Researcher: The target is a bacteriocin-protection protein from Actinomycetes, and the binder is a nanobody.

Target sequence: MVVELDELLVPDVAGWRAWLLEHHEASPGVWLVLHKKGGDVTSLAYPAAVEEALCFGWIDGQARRRDDGSSFLRMTPRRPRSVWSPSNVERVARLEREGRMHGSGRAAVRAAQSDGRWARATATPPD

Starting nanobody: QWQLVESGGGLVQAGGSLRLSCTASGFTSRINLIGWYRQTAGNEREWVAAIEKSGRILYADSVKGRFTISRDNAKNTVYLQMNSLKPEDTAVYYCAAFASISRSSRRIEIYWGQGTPVTVSS

In silico complex, binder last:
């Protein structure tokens, strides 16, 4: 059976982080509404959305059409064996320096370190 | 019943500073994040900065390095120190509380103050 994910509209990155603070452990994921040029539904854009998700051990997936001013982005908790990209390794380093990482995000990093996924990601040059 | 009350707005010349305060009364453990927003006439409210219950801080790119958010838990007060003010910073400034929503994962509950106007003259 396919689980239908809730659609989530927040006004900006602060709203997205507030939602994650409350729901990141229990939620199976959301279709997060993102800003497109010319839209006024939200100011939350892809780069900020991905960084905040990473702070909580969440990851982006498929995009989906919503309307002319917005899109959906699938956001879910990382699965235990999910692949780490070199770009996300670099993001984690910056987010730690900025004091933004949540304990659940650090746990996902530790899991990747313990089974070699982190080492493989750091050995690959970022694009 | 809780309330959010902003203060500290006013008229200041470009390059000047102001400190805004947001005092929560009737505080509950359900607030997980307090943010500052600003709004000019005819536009949507724009997020400026946020501070979590844990003390973690986020800033909008437009204010990084000029604005500092901080908290005094003893007074249930969040501050926004605004330095190097520009005419573009002219707006009504609002604080907002993001509270835990025990039943709904589809929405976020946001509680707003009444706003404090800031005018930055050239």
């Amino acid at each position: 059976m396919v689980v239908e994910l809730d659609e989530l509209l927040v006004p900006d990155v602060a709203g997205w982080r507030a939602w994650l603070l409350e729901h990141h452990e229990a939620s199976p994921g959301v279709w997060l509404v993102l800003h497109k040029k010319g839209g006024d539904v939200t100011s939350l854009a892809y780069p900020a959305a991905v960084e905040e998700a990473l702070c909580f051990g969440w990851i982006d997936g498929q995009a989906r059409r919503r309307d002319d001013g917005s899109s959906f982005l699938r956001m879910t908790p990382r699965r235990p064996r999910s692949v780490w990209s070199p770009s996300n390794v670099e993001r984690v380093a910056r987010l730690e320096r900025e004091g933004r990482m949540h304990g659940s995000g650090r746990a996902a990093v530790r899991a990747a370190q313990s089974d070699g996924r982190w080492a493989r990601a750091t050995a690959t040059p970022p694009d | 019943q809780w309330q959010l009350v902003e203060s500290g707005g006013g008229l200041v010349q470009a390059g000047g500073s102001l400190r805004l305060s947001c005092t929560a009364s009737g505080f509950t453990s359900r607030i997980n994040l307090i943010g500052w927003y600003r709004q000019t006439a005819g536009n949507e409210r724009e997020w400026v900065a946020a501070i979590e219950k844990s003390g973690r801080i986020l800033y909008a790119d437009s204010v990084k390095g000029r604005f500092t958010i901080s908290r005094d838990n003893a007074k249930n007060t969040v501050y926004l120190q605004m330095n190097s003010l520009k005419p573009e910073d002219t707006a009504v400034y609002y604080c907002a509380a993001f509270a835990s929503i025990s039943r709904s994962s589809r929405r976020i509950e946001i509680y707003w103050g009444q706003g404090t106007p800031v005018t930055v003259s050239s």

Where is the site?

Modeller: It centres on the target helix from V13 to H23, with nearby loop residues such as D6 and D12. Every structure and binding effect here is a computer prediction, with nothing measured. Numbering runs sequentially along each chain rather than following an antibody scheme.

Researcher: With the starting nanobody as the current lead, what comes of F to M at position 98 and R to S at position 106?

Modeller: Computed binding goes down sharply. In the binder's CDR3 loop, F98 rests on target A14, G15 and A18, while binder R106 forms a salt bridge with target D6. The variant has no reliable placement, and the two effects cannot be separated.

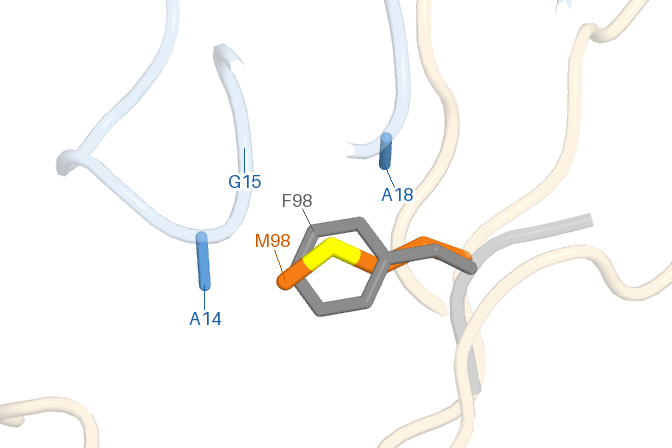
F to M at position 98, with the old side chain gray, the new one orange, and target A14, G15 and A18 blue. These views use one predicted model apiece and draw its polar contacts as dashes; the text counts only contacts that most of the models share.

Researcher: What about I to M at position 101, S to H at position 104 and I to R at position 108?

Modeller: That variant ranks far lower, with no dependable pose. Binder I101 and S104 make little contact, but I108 lies against target A18 and W19. Putting a charge on that nonpolar patch is a plausible cause, though it is not isolated.

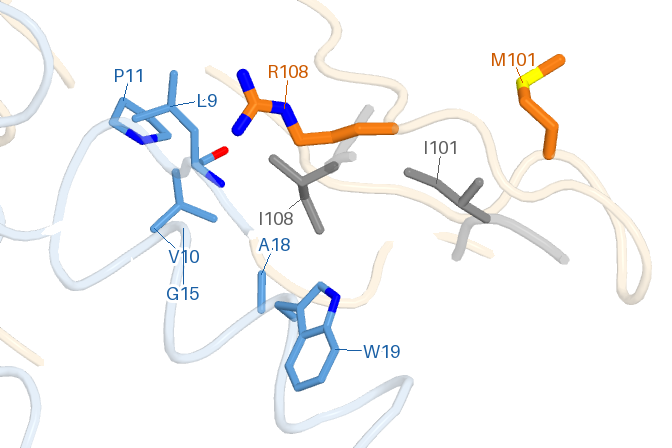
I to R at position 108 and I to M at position 101, overlaid on the earlier pose near target P11, A18 and W19.

Researcher: And S to P at position 105?

Modeller: It is predicted to be very harmful. Binder S105 hydrogen-bonds to target D6 and, through its backbone, to W19, whereas the variant cannot be placed confidently. Proline lacks both a hydroxyl and a backbone NH, and its ring may distort the loop.

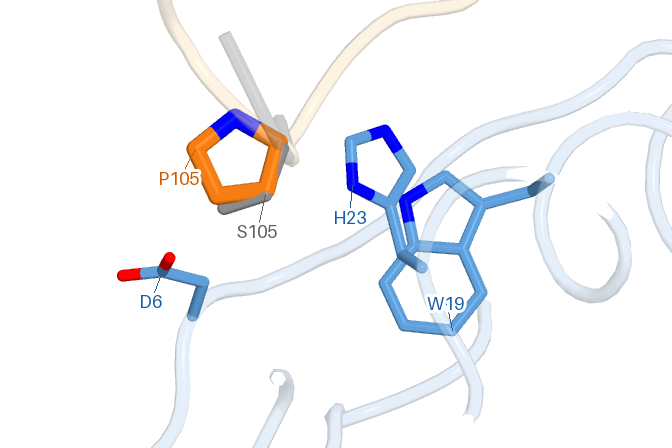
S to P at position 105, beside target D6, W19 and H23.

Researcher: How do L to E at position 33, I to D at position 57 and F to N at position 98 fare?

Modeller: Together they are computed to be strongly unfavorable, leaving the pose uncertain. Binder L33 covers target R17, A18 and L21, and binder F98 shares that helix face. Making both polar probably spoils the packing, though no single substitution can be blamed.

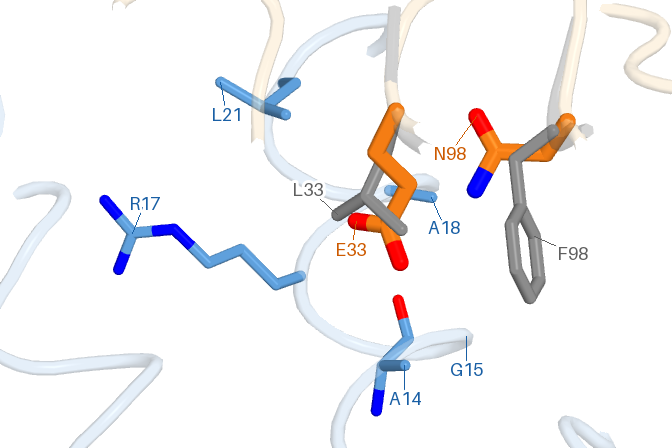
L to E at position 33 and F to N at position 98, overlaid on the earlier pose near target A14, A18 and L21.

Researcher: What does I to E at position 57 do?

Modeller: Computed binding goes up, and this variant becomes the current lead. Either side chain, in CDR2, only grazes target R100, while binder L33 trades contact with target R17 for A14. An acid may suit the nearby arginine, but the contacts don't explain the gain.

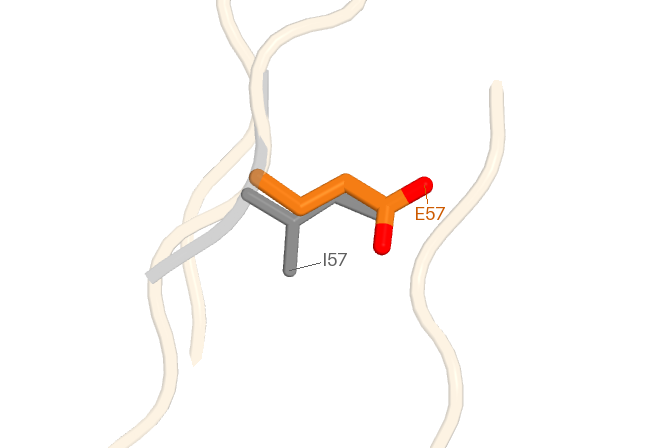
I to E at position 57, with no target residue close enough to draw.

Researcher: What about F to Y at position 98, R to G at position 103 and R to Y at position 106?

Modeller: The combination ranks far lower. The tyrosines hydrogen-bond to target D12 and D6, respectively, but binder N32 leaves target A18 and L21 for E22. Binder position 103 has no steady contact either way, though glycine might loosen CDR3. The cause remains unclear.

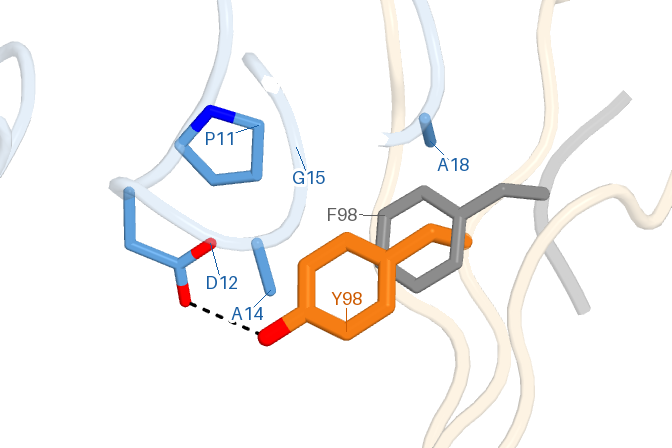
F to Y at position 98, near target P11, D12, A14 and G15.

Researcher: And E to D at position 52, I to T at position 101 and R to Y at position 106?

Modeller: This set is predicted to be helpful, and all three join the current lead. Binder D52 keeps the salt bridge to target R17, and binder position 101 still lacks steady contact. Binder Y106 replaces the salt bridge to target D6 with a hydrogen bond and adds packing against W19. That aromatic contact may help, but the credit belongs to the set.

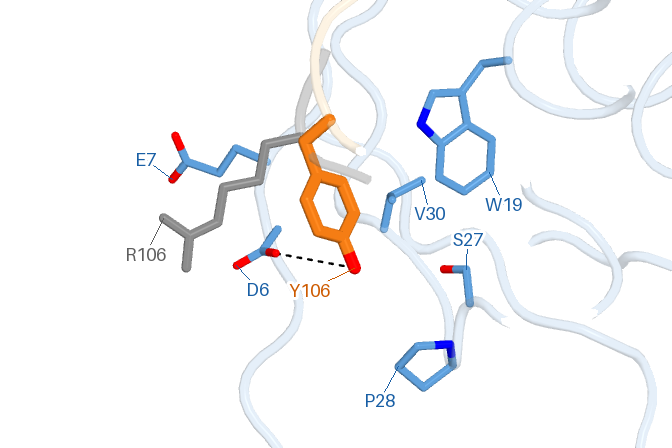
R to Y at position 106, near target D6, W19 and V30.

Researcher: What follows from N to Y at position 32 with Y to N at position 106?

Modeller: Computed binding goes down steeply, and no convincing pose emerges. In the current lead, binder N32 touches target L21, and binder Y106 meets target D6 and W19. Added bulk in CDR1 or the lost ring in CDR3 could be responsible.

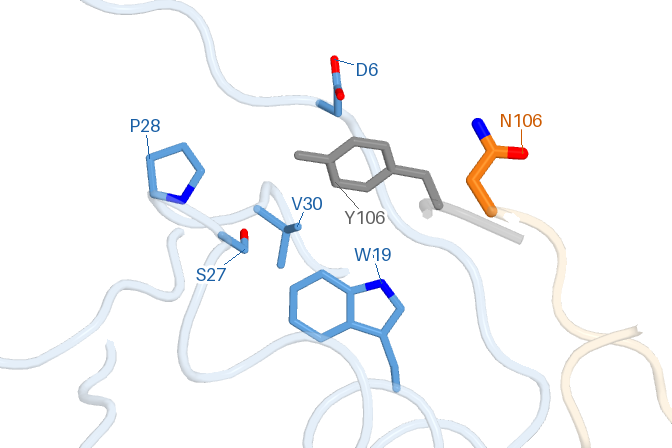
Y to N at position 106, overlaid on the earlier pose near target D6 and W19.

Researcher: How about L to Y at position 58 and S to N at position 100?

Modeller: The pair is computed to be highly unfavorable. Binder L58 fits against target V13 and R17, and binder S100 against target E22. Both replacements are larger, so crowding is possible, but there is no trustworthy pose to show it.

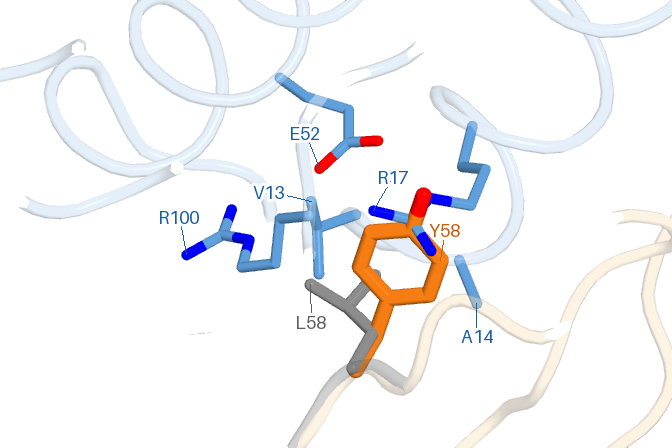
L to Y at position 58, overlaid on the earlier pose near target V13, A14 and R17.

Researcher: And S to R at position 100 with Y to H at position 106?

Modeller: This variant ranks far lower, and it docks differently. Binder position 100 leaves target E22 to form a salt bridge with D6, while binder H106 lies along target residues E4 to E7. The new contacts apparently fail to make up for the original arrangement.

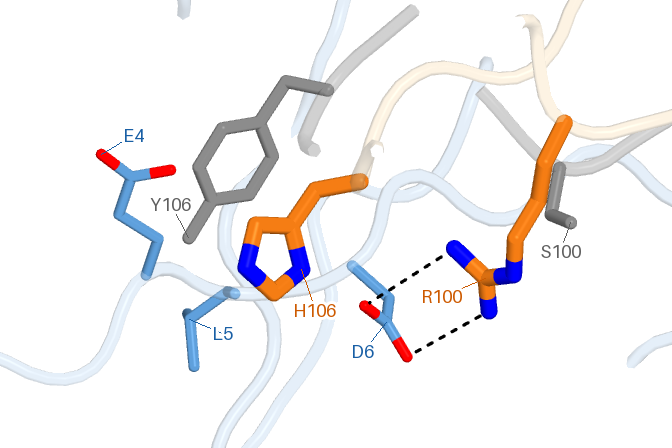
Y to H at position 106 and S to R at position 100, with the old binder overlaid on the new pose near target E4, L5 and D6.

Researcher: What of S to Y at position 105, I to V at position 108 and I to L at position 110?

Modeller: They are predicted to be very harmful, with no clear placement. The current lead's S105 backbone bonds to target W19, its I108 touches target V10 and W19, and its I110 skims target P11. Reshaping all three may disturb the fit around that tryptophan.

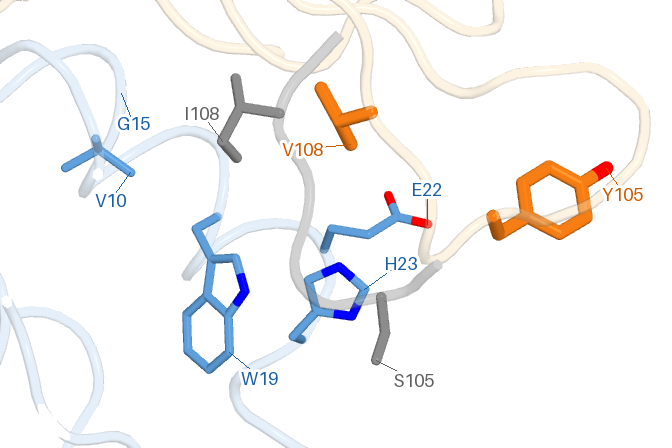
I to V at position 108 and S to Y at position 105, overlaid on the earlier pose near target V10, W19 and H23.

Researcher: What happens with R to Y at position 56?

Modeller: Computed binding goes down. Despite sitting near the like-charged target R17, binder R56 makes a backbone hydrogen bond to it and lies against target R100 and H102. Tyrosine hydrogen-bonds to target E52 and R100, but binder L33 and L58 lose some helix contacts, which may outweigh those bonds.

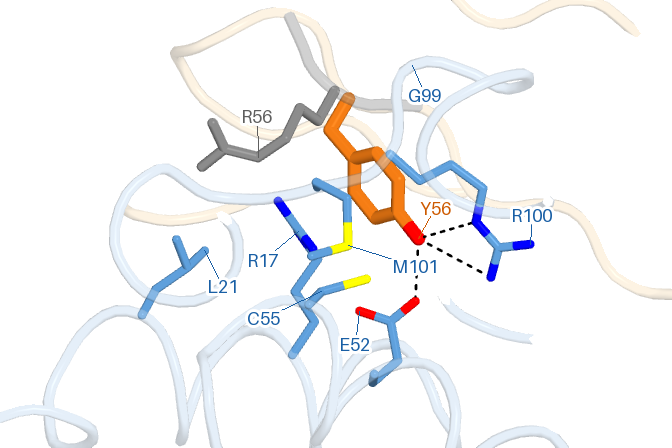
R to Y at position 56, near target R17, E52 and R100.

Researcher: And E to T at position 57?

Modeller: It is predicted to be harmless but no better, so the current lead keeps E57. Both side chains only brush target R17 and R100. This suggests that the earlier gain here does not require a negative charge.

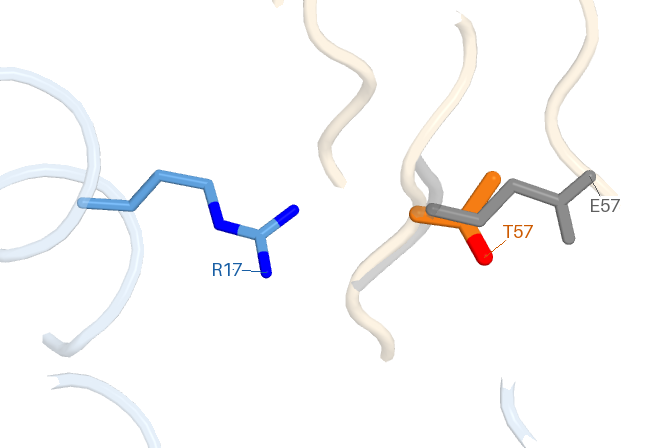
E to T at position 57, beside target R17.

Researcher: How do N to L at position 32 and F to Y at position 98 fare?

Modeller: The pair is computed to be favorable and enters the current lead. Binder position 32 moves from target L21 to A18, a nonpolar partner suited to leucine. Binder Y98 still covers target A14 and G15 and adds a hydrogen bond to D12. Binder R30 also gains a salt bridge to target E22, although binder L33 loses some packing. Neither substitution is isolated, and Y98 also appears in a much poorer variant, so context seems to matter.

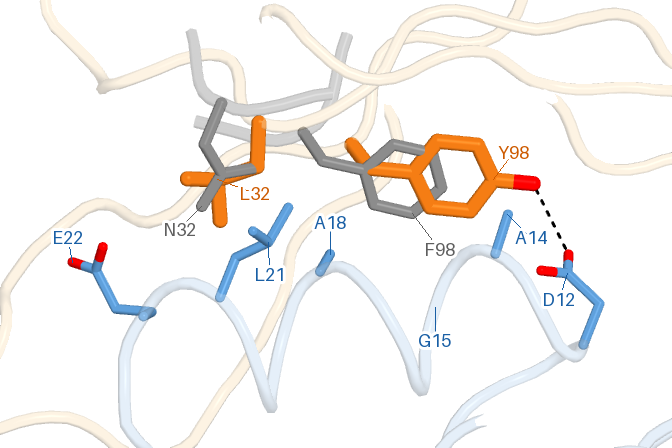
F to Y at position 98 and N to L at position 32, near target D12, A14, A18 and L21.

Researcher: What does L to N at position 33 do?

Modeller: Computed binding goes down a long way. Leucine sits against target R17 and A18, whereas asparagine scarcely reaches A18. The pose shifts, and binder W47 loses target D12 and V13. Nonpolar packing here seems to steady the wider interface.

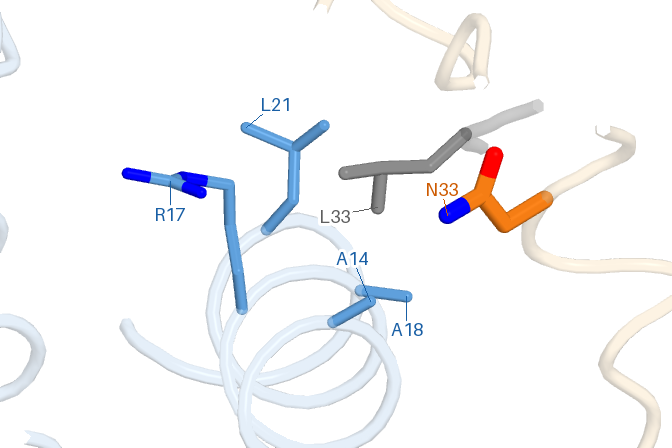
L to N at position 33, near target A14, R17, A18 and L21.

Researcher: What about Y to F at position 106?

Modeller: The variant ranks about the same, and the current lead retains Y106. Both rings contact target D6 and W19, with phenylalanine also reaching E7, L8 and V30. The backbone bond to target W19 persists, and the hydroxyl appears dispensable.

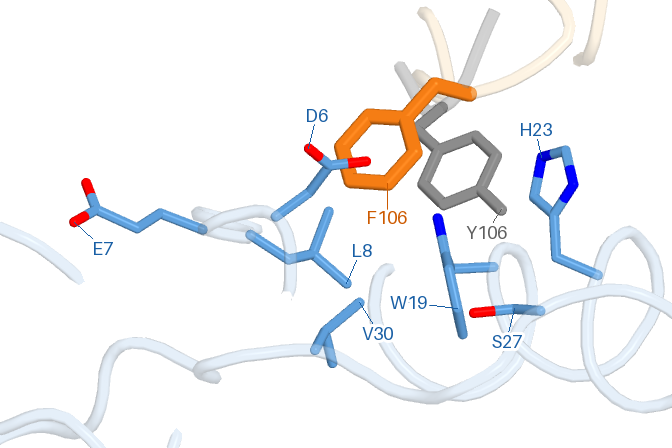
Y to F at position 106, near target D6, L8, W19 and V30.

Researcher: And L to M at position 33?

Modeller: Computed binding is essentially unchanged, so leucine stays. Methionine preserves the contacts with target R17 and A18 and adds A14. Set beside asparagine, it suggests that hydrophobic character matters more here than exact shape.

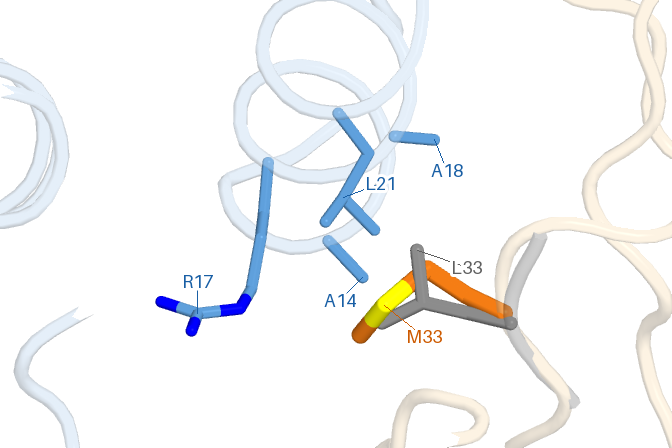
L to M at position 33, near target A14, R17, A18 and L21.

Researcher: What comes of Y to N at position 98 with S to K at position 100?

Modeller: The pair is predicted to be severely harmful, and its pose is unresolved. It removes the ring lying over target D12, A14 and G15, along with the serine that hydrogen-bonds to target E22. Lysine could in principle pair with that glutamate, but it does not rescue this variant.

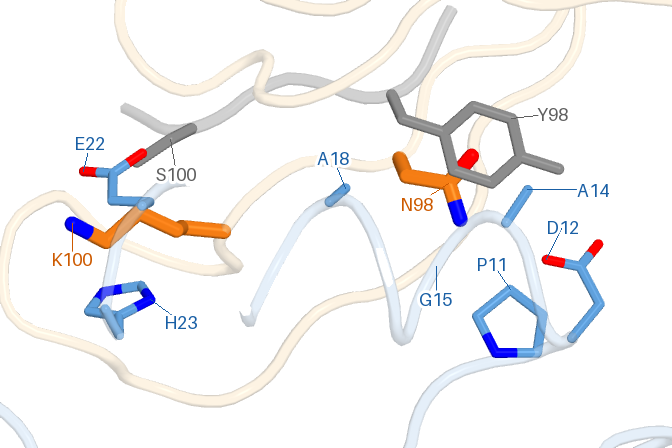
Y to N at position 98 and S to K at position 100, near target D12, G15 and E22.

Researcher: Which design is best overall?

Modeller: The current lead, which ranks far higher than the start and has a confidently predicted interface. It carries forward L32, D52, E57, Y98, T101 and Y106.

Its sequence is: QWQLVESGGGLVQAGGSLRLSCTASGFTSRILLIGWYRQTAGNEREWVAAIDKSGRELYADSVKGRFTISRDNAKNTVYLQMNSLKPEDTAVYYCAAYASTSRSSYRIEIYWGQGTPVTVSS

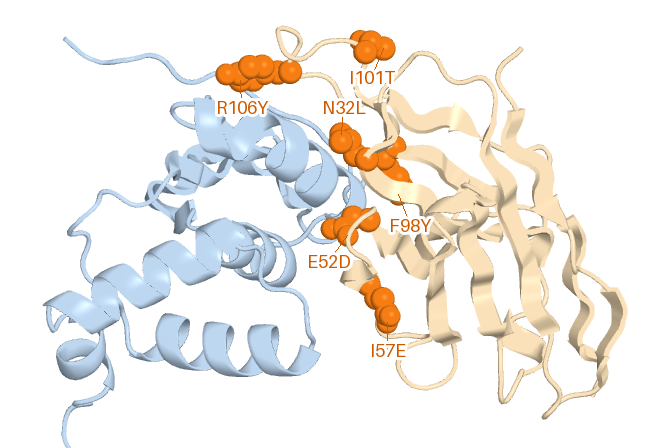
The whole final complex, with the target pale blue, the binder pale orange and side chains that differ from the start as orange spheres.

Researcher: What does this target want from a binder?

Modeller: The predictions favor nonpolar cover for the target helix. That means leucine or methionine at binder position 33 and, on evidence from combined substitutions, an aromatic ring at 98 and aliphatic side chains at 32, 58 and 108. Tyrosine and phenylalanine serve about equally at binder position 106, beside target W19.

Around that core, the modelled interface pairs an acid at binder position 52 with target R17, binder Y37 and Y98 with target D12, and binder R30, S100 and R103 with target E22. The binder's framework W47 covers the start of the helix. Arginine is preferred to tyrosine at binder position 56, and glutamate or threonine suits 57.

The clearest things to avoid in the binder are asparagine at 33 and proline at 105. Less certainly, since these come with other substitutions, the predictions disfavor losing the ring at 98, enlarging the serine at 100, glycine at 103, small polar residues at 106 and a charge at 108.